User: How can a nanobody grip a helical surface where greasy side chains lie among charged ones? My target is the flagellar export chaperone FliS from Oscillospiraceae.

Target: MNESSSLIARYQEESIRTLSKGELILRLYDEVLKNLKYACRLFRDGNAQAAKKCTGKCRKILNYLIVILDRKYRLAEPLSRIYSYLIGQIIKANATGDTAGLERAVPQLEELRDAWAQSIKSIRIRGGEGRRNVGT

Starting nanobody: DVQLVESGGGLVQAGGSLRLSCAASGFTFTNGWLYWGRQAPGKGREWVSGINDKLGFTYYADSVKGRFTISRDNAKNTLYLQMNNLKPEDTALYYCARLQLRPGLELYWGQGTQVTVSS

Co-folded model of the target and the binder:
Amino acid sequence: MNESSSLIARYQEESIRTLSKGELILRLYDEVLKNLKYACRLFRDGNAQAAKKCTGKCRKILNYLIVILDRKYRLAEPLSRIYSYLIGQIIKANATGDTAGLERAVPQLEELRDAWAQSIKSIRIRGGEGRRNVGT
Amino acid sequence: DVQLVESGGGLVQAGGSLRLSCAASGFTFTNGWLYWGRQAPGKGREWVSGINDKLGFTYYADSVKGRFTISRDNAKNTLYLQMNNLKPEDTALYYCARLQLRPGLELYWGQGTQVTVSS
Repeated sequence: MNESSSLIARYQEESIRTLSKGELILRLYDEVLKNLKYACRLFRDGNAQAAKKCTGKCRKILNYLIVILDRKYRLAEPLSRIYSYLIGQIIKANATGDTAGLERAVPQLEELRDAWAQSIKSIRIRGGEGRRNVGT
Repeated sequence: DVQLVESGGGLVQAGGSLRLSCAASGFTFTNGWLYWGRQAPGKGREWVSGINDKLGFTYYADSVKGRFTISRDNAKNTLYLQMNNLKPEDTALYYCARLQLRPGLELYWGQGTQVTVSS
């Protein structure tokens, strides 16, 4: 099993045992962001082989994020399109060494990650603070 | 208070064109994720197009590719959808939407503007 497949398998097991689905998503975002940043530095340093290993991990994680989206979730299509766009930017960077698209995407993905984290925190607070209107 | 107000809808013959506008009120469009959606009578909502200028990101549903163009004018705080070669199947209530990132991940949309394409 290659490194990216092993990472996804570990995250699936953690989701089953300890992590909520929301926390799994946040960890996957963090891993994508870490590897995108490393890849951009490695491309700038002329180490395309190492950079492609980092972007390869990102591609596998982004594909996994697309697969696990609940099709009934109202943001599923917008998010799926964002993830597909990022995969396209990775493919372009791997082919050309031009990281401009990835570098622009990193701050936007950081904002999306933080928005996701805040939404998960808000849901837990409302659910944990004695919300009585379950089912009504 | 945040509002999105669509305009530019109407009745048009098949093959015709319309340009929809979406003006923001109570906030300024920034580096954000903006979308057009539509809902035809008796059908669920469908995403039509999306844009993020900072990323150079655009997308179009397969049913509208090559006919519709999304754009924005930051000086006017306005999102546009240029719709060409309209078909009766494009008849729907069209609404713009903003992916709100603060305080958390939320989708905000306007009331919509009606587009009716006669055959």

Model: It must cover the hydrocarbon while leaving charges solvated or paired. The structures and binding outcomes here are computed, and none has been measured. Numbering is sequential along each chain, not an antibody scheme.

Initially, binder Trp33 rests on target Ile82, binder Leu55 on target Tyr85, and binder Leu105 among target Leu75, Ala115 and Trp116.

User: What happens with arginine in place of the binder's Tyr59 and leucine in place of Pro103?

Model: Predicted binding is reduced. Tyr59 lies against target Arg81, which might repel an arginine, but this variant has no reliable pose and neither swap is isolated.

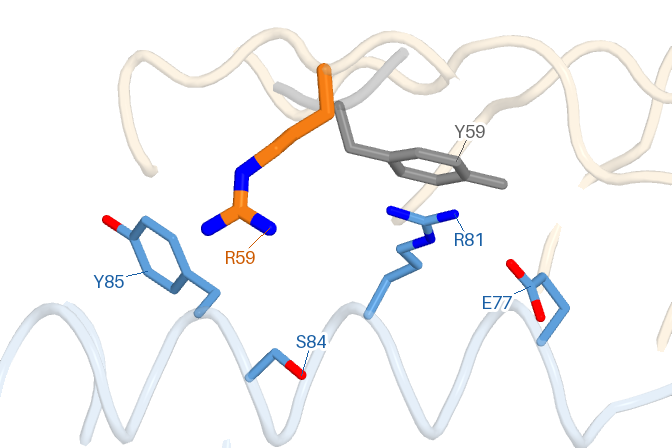
Arginine in place of Tyr59 near target Arg81, with the old side chain gray, the new orange and target residues blue. Each close-up shows one of several predicted models, with close polar atoms joined by dashes; the text goes by what most predictions agree on, which may be fewer bonds.

User: And asparagine in place of Lys54?

Model: Predicted binding is unchanged. Either residue only grazes target Arg104 and Gln108, so the starting design remains the current lead.

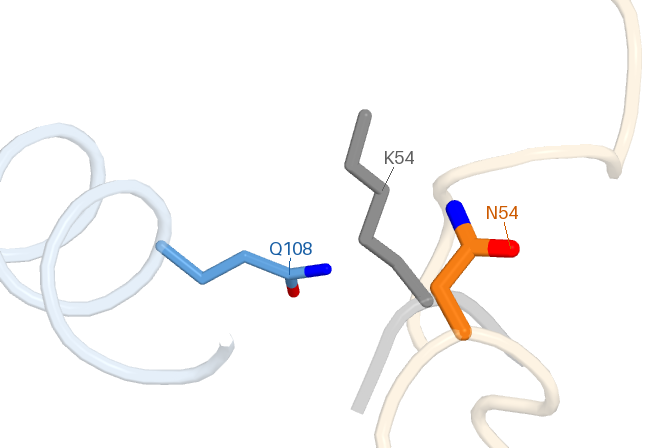
Asparagine in place of Lys54, beside target Gln108.

User: Asparagine in place of Leu34, with leucine in place of Thr58?

Model: Predicted binding is improved, and both swaps enter the current lead. Neither position holds a steady target contact before or after, so the effect may be indirect. Binder Tyr35 gains a hydrogen bond to target Pro78's backbone, and binder Leu107 reaches target Arg74.

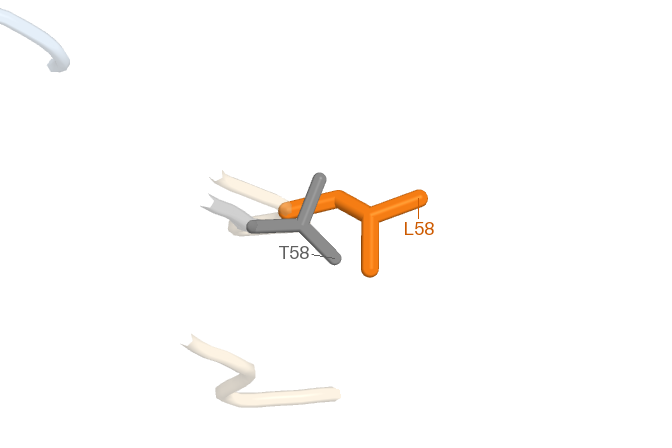
Leucine in place of Thr58, with no target residue near enough to draw.

User: Methionine in place of Leu101 and threonine in place of Gly104?

Model: This leaves predicted binding unchanged, and neither is kept. Methionine covers target Glu111, Leu112 and Ala115 as leucine does. Threonine adds packing on target Gln118 and Ser119, but binder Leu107 leaves target Arg74.

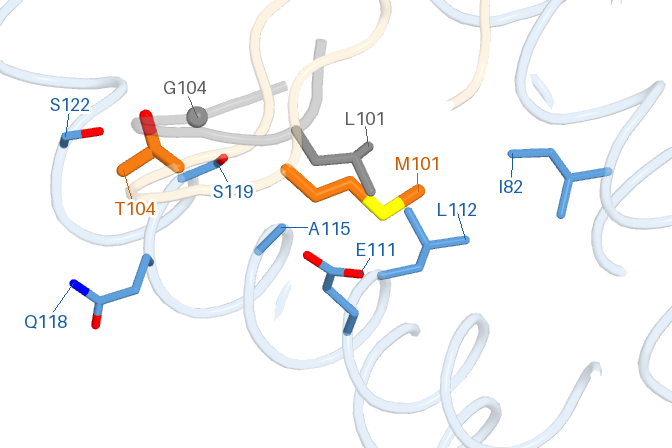
Methionine in place of Leu101 and threonine in place of Gly104, near target Leu112, Ala115 and Gln118.

User: What about proline in place of Trp33 and isoleucine in place of Leu105?

Model: Predicted binding is sharply reduced, with no dependable pose. Both original residues cover hydrophobic target surface. Proline's backbone constraint or isoleucine's earlier branching could spoil that fit.

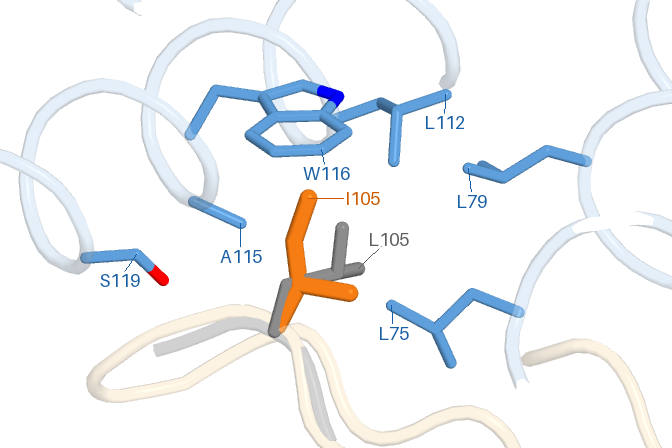
Isoleucine in place of Leu105, among target Leu75, Ala115 and Trp116.

User: Glutamine in place of Trp33, plus valine in place of Tyr59?

Model: Again predicted binding is greatly reduced, and the pose is uncertain. The rings lying on target Ile82 and Arg81 both disappear, plausibly removing too much packing surface.

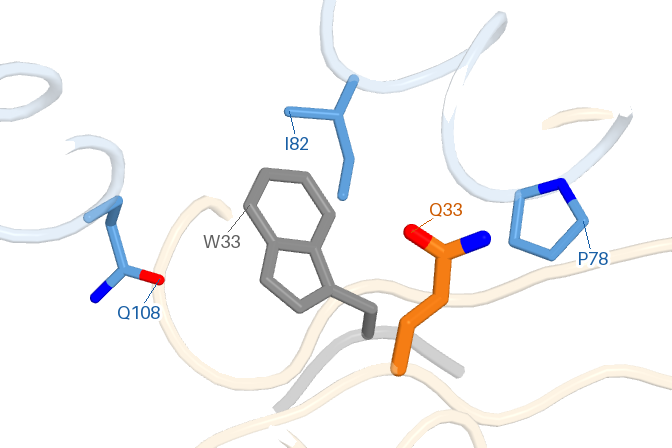
Glutamine in place of Trp33, near target Pro78 and Ile82.

User: Leucine in place of Trp33 and tyrosine in place of Leu99?

Model: Predicted binding is much reduced, without a trustworthy pose. Leucine may cover target Ile82 poorly, or tyrosine may crowd target Leu75, Leu79 and Ile82, which Leu99 only brushes.

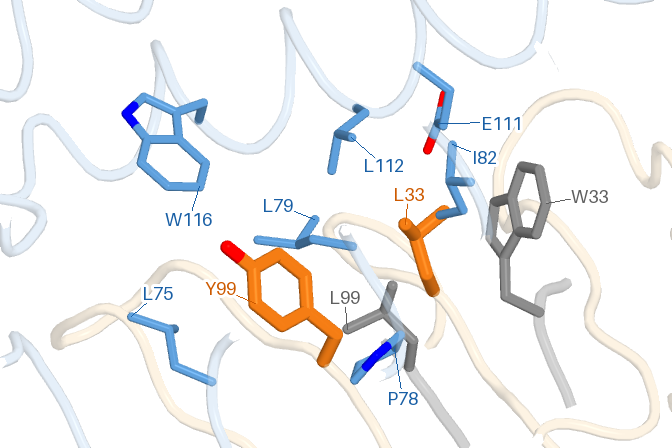
Tyrosine in place of Leu99 and leucine in place of Trp33, near target Leu75, Leu79 and Ile82.

User: Phenylalanine in place of both Trp33 and Leu105?

Model: Predicted binding is unchanged, so the current lead stands. Phe33 still meets target Ile82, while Phe105 adds target Leu79 and Leu112. However, the pose shifts and binder Tyr35 loses its hydrogen bond, so gains and losses may cancel.

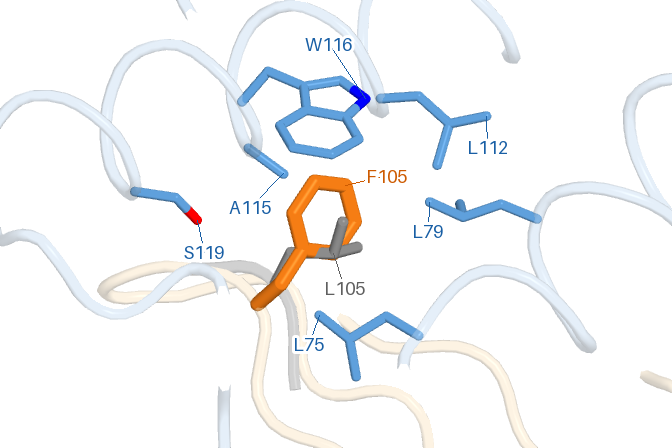
Phenylalanine in place of Leu105, among target Leu79, Leu112 and Trp116.

User: And phenylalanine in place of Trp33 alone?

Model: Predicted binding is improved, making this the current lead. The smaller ring keeps the contact with target Ile82 and perhaps fits more easily. Binder Leu58 takes over from Phe57 against target Tyr85. By inference, Phe105 offsets this benefit in the previous variant.

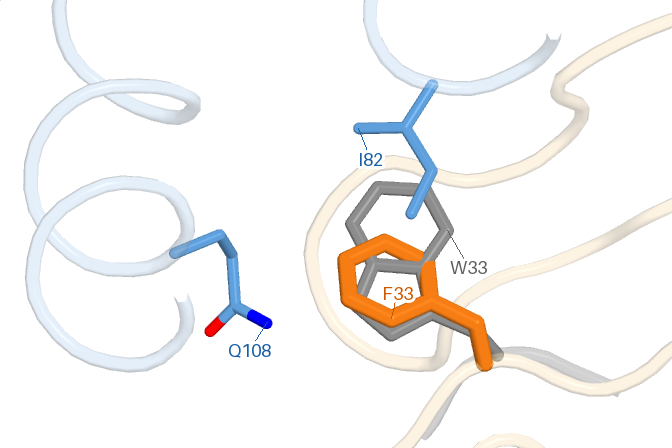
Phenylalanine in place of Trp33, near target Ile82 and Gln108.

User: What does asparagine in place of Lys54 do on this background?

Model: Here predicted binding is reduced. Both residues pack against target Gln108, but other contacts rearrange, with binder Leu58 leaving target Tyr85. A swap that is neutral on one background can be costly on another.

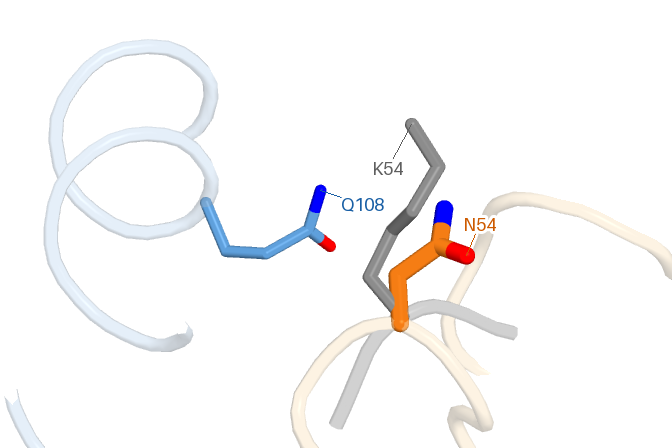
Asparagine in place of Lys54, next to target Gln108.

User: Tyrosine in place of Leu105?

Model: Predicted binding is strongly reduced. Tyrosine reaches target Leu79 and Leu112, trading the hydrogen bond with target Ser119 for one to Leu112's backbone. The pose shifts, costing binder Tyr35 its hydrogen bond and binder Leu55 its packing on target Tyr85. Accommodating a hydroxyl-bearing ring seems to disturb the wider interface.

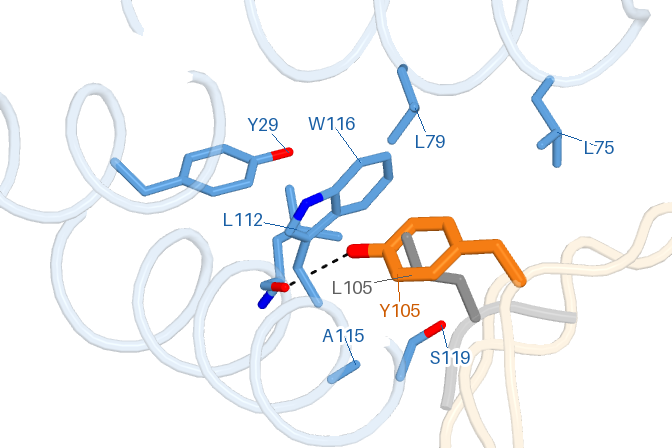
Tyrosine in place of Leu105, among target Leu79, Leu112 and Ser119.

User: Aspartate in place of Tyr59?

Model: Predicted binding is unchanged, and tyrosine stays. A salt bridge replaces the packing on target Arg81, while binder Tyr35 loses its hydrogen bond. Pairing charges brings no evident net gain here.

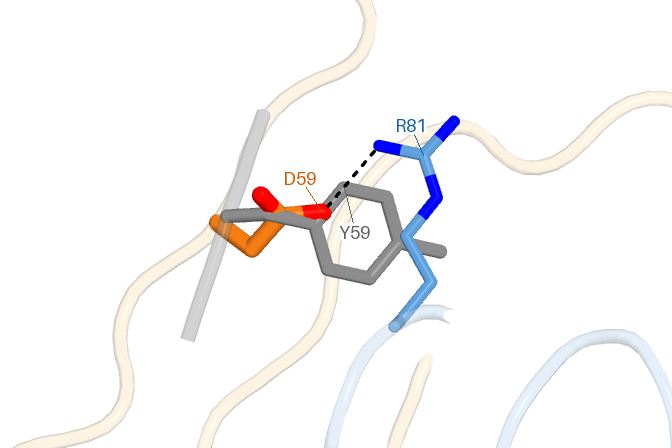
Aspartate in place of Tyr59, beside target Arg81.

User: Isoleucine in place of Leu55, with asparagine in place of Glu106?

Model: The pair leaves predicted binding unchanged and is not carried forward. Isoleucine retains target Tyr85, Ala105 and Gln108. Glu106's salt bridge to target Arg74 vanishes, suggesting it is dispensable, though compensation is possible.

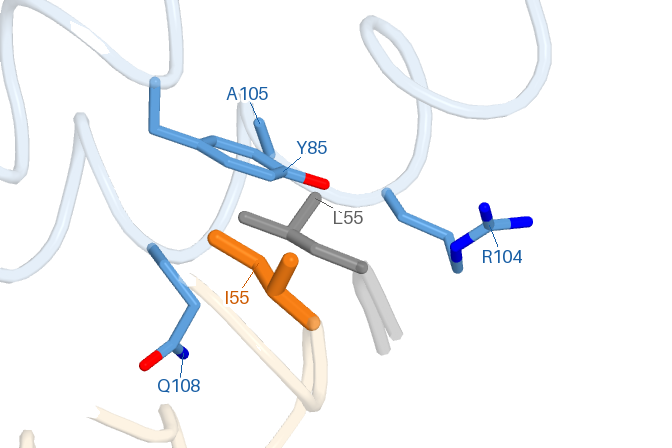
Isoleucine in place of Leu55, near target Tyr85, Ala105 and Gln108.

User: Histidine in place of Asn52 and glutamate in place of Pro103?

Model: Predicted binding is greatly reduced. The original residues only skim target Gln108 and Gln118, respectively, and the variant cannot be placed reliably, so contacts do not explain the loss.

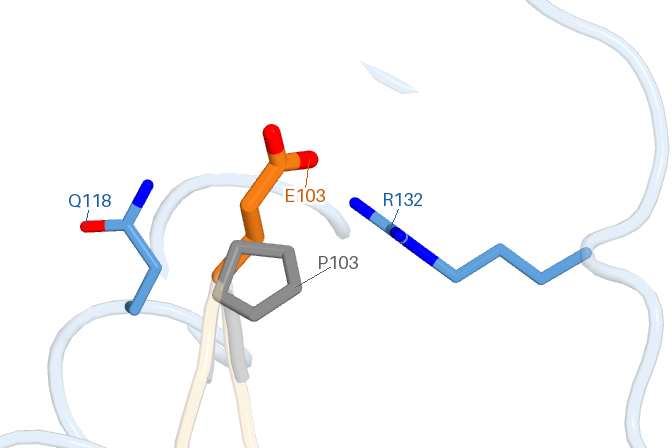
Glutamate in place of Pro103, overlaid on the earlier design's pose near target Gln118 and Arg132.

User: Serine in place of Phe29 and glycine in place of Pro103?

Model: Predicted binding is improved, and this becomes the current lead. Position 29 has no steady target contact either way, and 103 still just brushes target Gln118. The pose shifts: binder Leu55 gains target Leu86, binder Phe57 gains target Arg81, and binder Gly56's backbone hydrogen-bonds to target Tyr85. Glycine's flexibility might allow this, but neither swap can be credited alone.

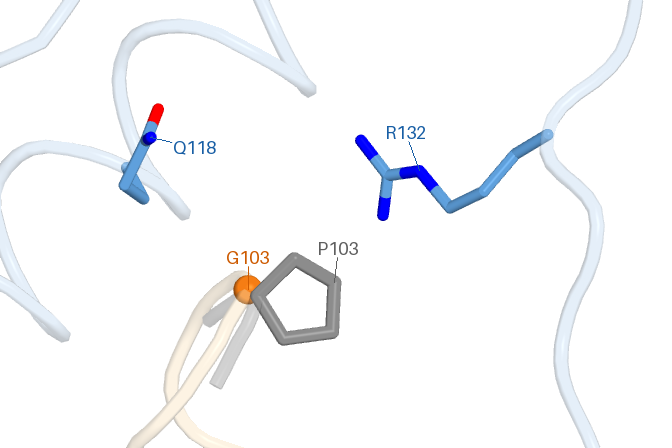
Glycine in place of Pro103, near target Gln118 and Arg132.

User: Alanine in place of Gly56 and methionine in place of Leu105?

Model: Predicted binding is reduced. Alanine keeps the bond to target Tyr85 and touches target Arg104. Methionine retains leucine's packing partners but loses the bond to target Ser119. The pose shifts, and binder Leu55 stops packing on target Tyr85, Leu86 and Ala105, which may explain the cost.

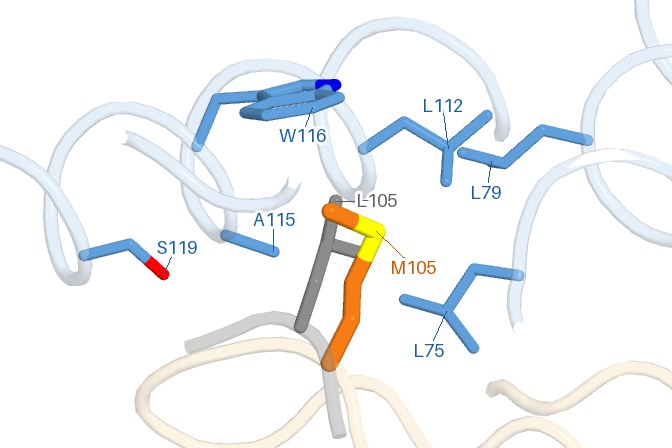
Methionine in place of Leu105, among target Leu75, Trp116 and Ser119.

User: Glutamine in place of Lys54 and isoleucine in place of Phe57?

Model: Predicted binding is sharply reduced. Glutamine gives up lysine's packing on target Gln108. Phenylalanine spans target Arg81, Ile82 and Tyr85, whereas isoleucine, in a shifted pose, meets only Tyr85. Either loss could matter.

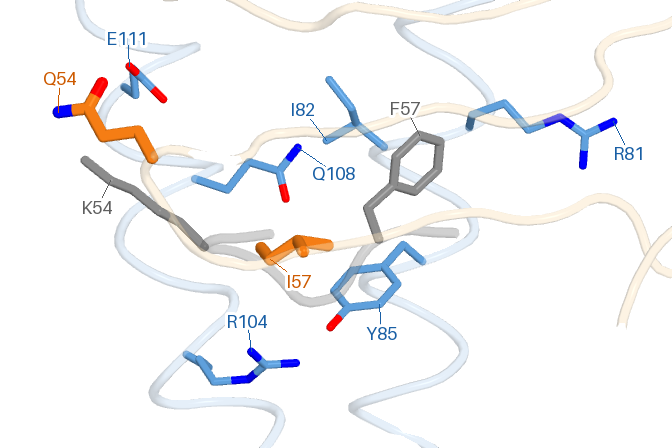
Isoleucine in place of Phe57 and glutamine in place of Lys54, near target Arg81, Tyr85 and Gln108.

User: Which design is best overall?

Model: The current lead, carrying Ser29, Phe33, Asn34, Leu58 and Gly103. Its predicted binding is greatly improved over the start, with a confidently modelled interface.

Final nanobody: DVQLVESGGGLVQAGGSLRLSCAASGFTSTNGFNYWGRQAPGKGREWVSGINDKLGFLYYADSVKGRFTISRDNAKNTLYLQMNNLKPEDTALYYCARLQLRGGLELYWGQGTQVTVSS

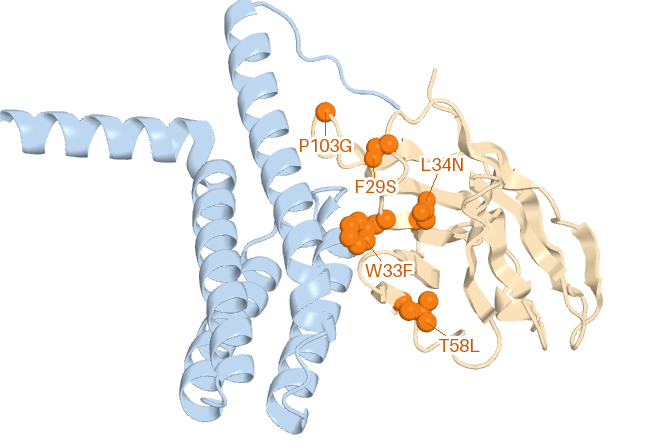
The final complex, with the target pale blue, the binder pale orange and side chains that differ from the start as orange spheres.

User: So what does this target want from a binder?

Model: The predictions favor hydrophobic side chains of fitting size: phenylalanine at binder position 33 against target Ile82 and Leu112, and leucine at 105 among target Leu75, Ala115 and Trp116, supported by binder Leu99, Leu101 and Leu107. Around target Tyr85, the best model uses a branched aliphatic residue at binder position 55 and an aromatic at 57. Binder Tyr35 and Trp47 cover target Pro78, binder Lys54 meets target Gln108, and tyrosine or aspartate at 59 suits target Arg81.

They disfavor tyrosine at 105. Nonaromatic residues at 33, arginine at 59 and isoleucine at 57 also look risky, though only paired swaps implicate them. Above all, the predictions argue against adding local contacts at the expense of the rest of the interface.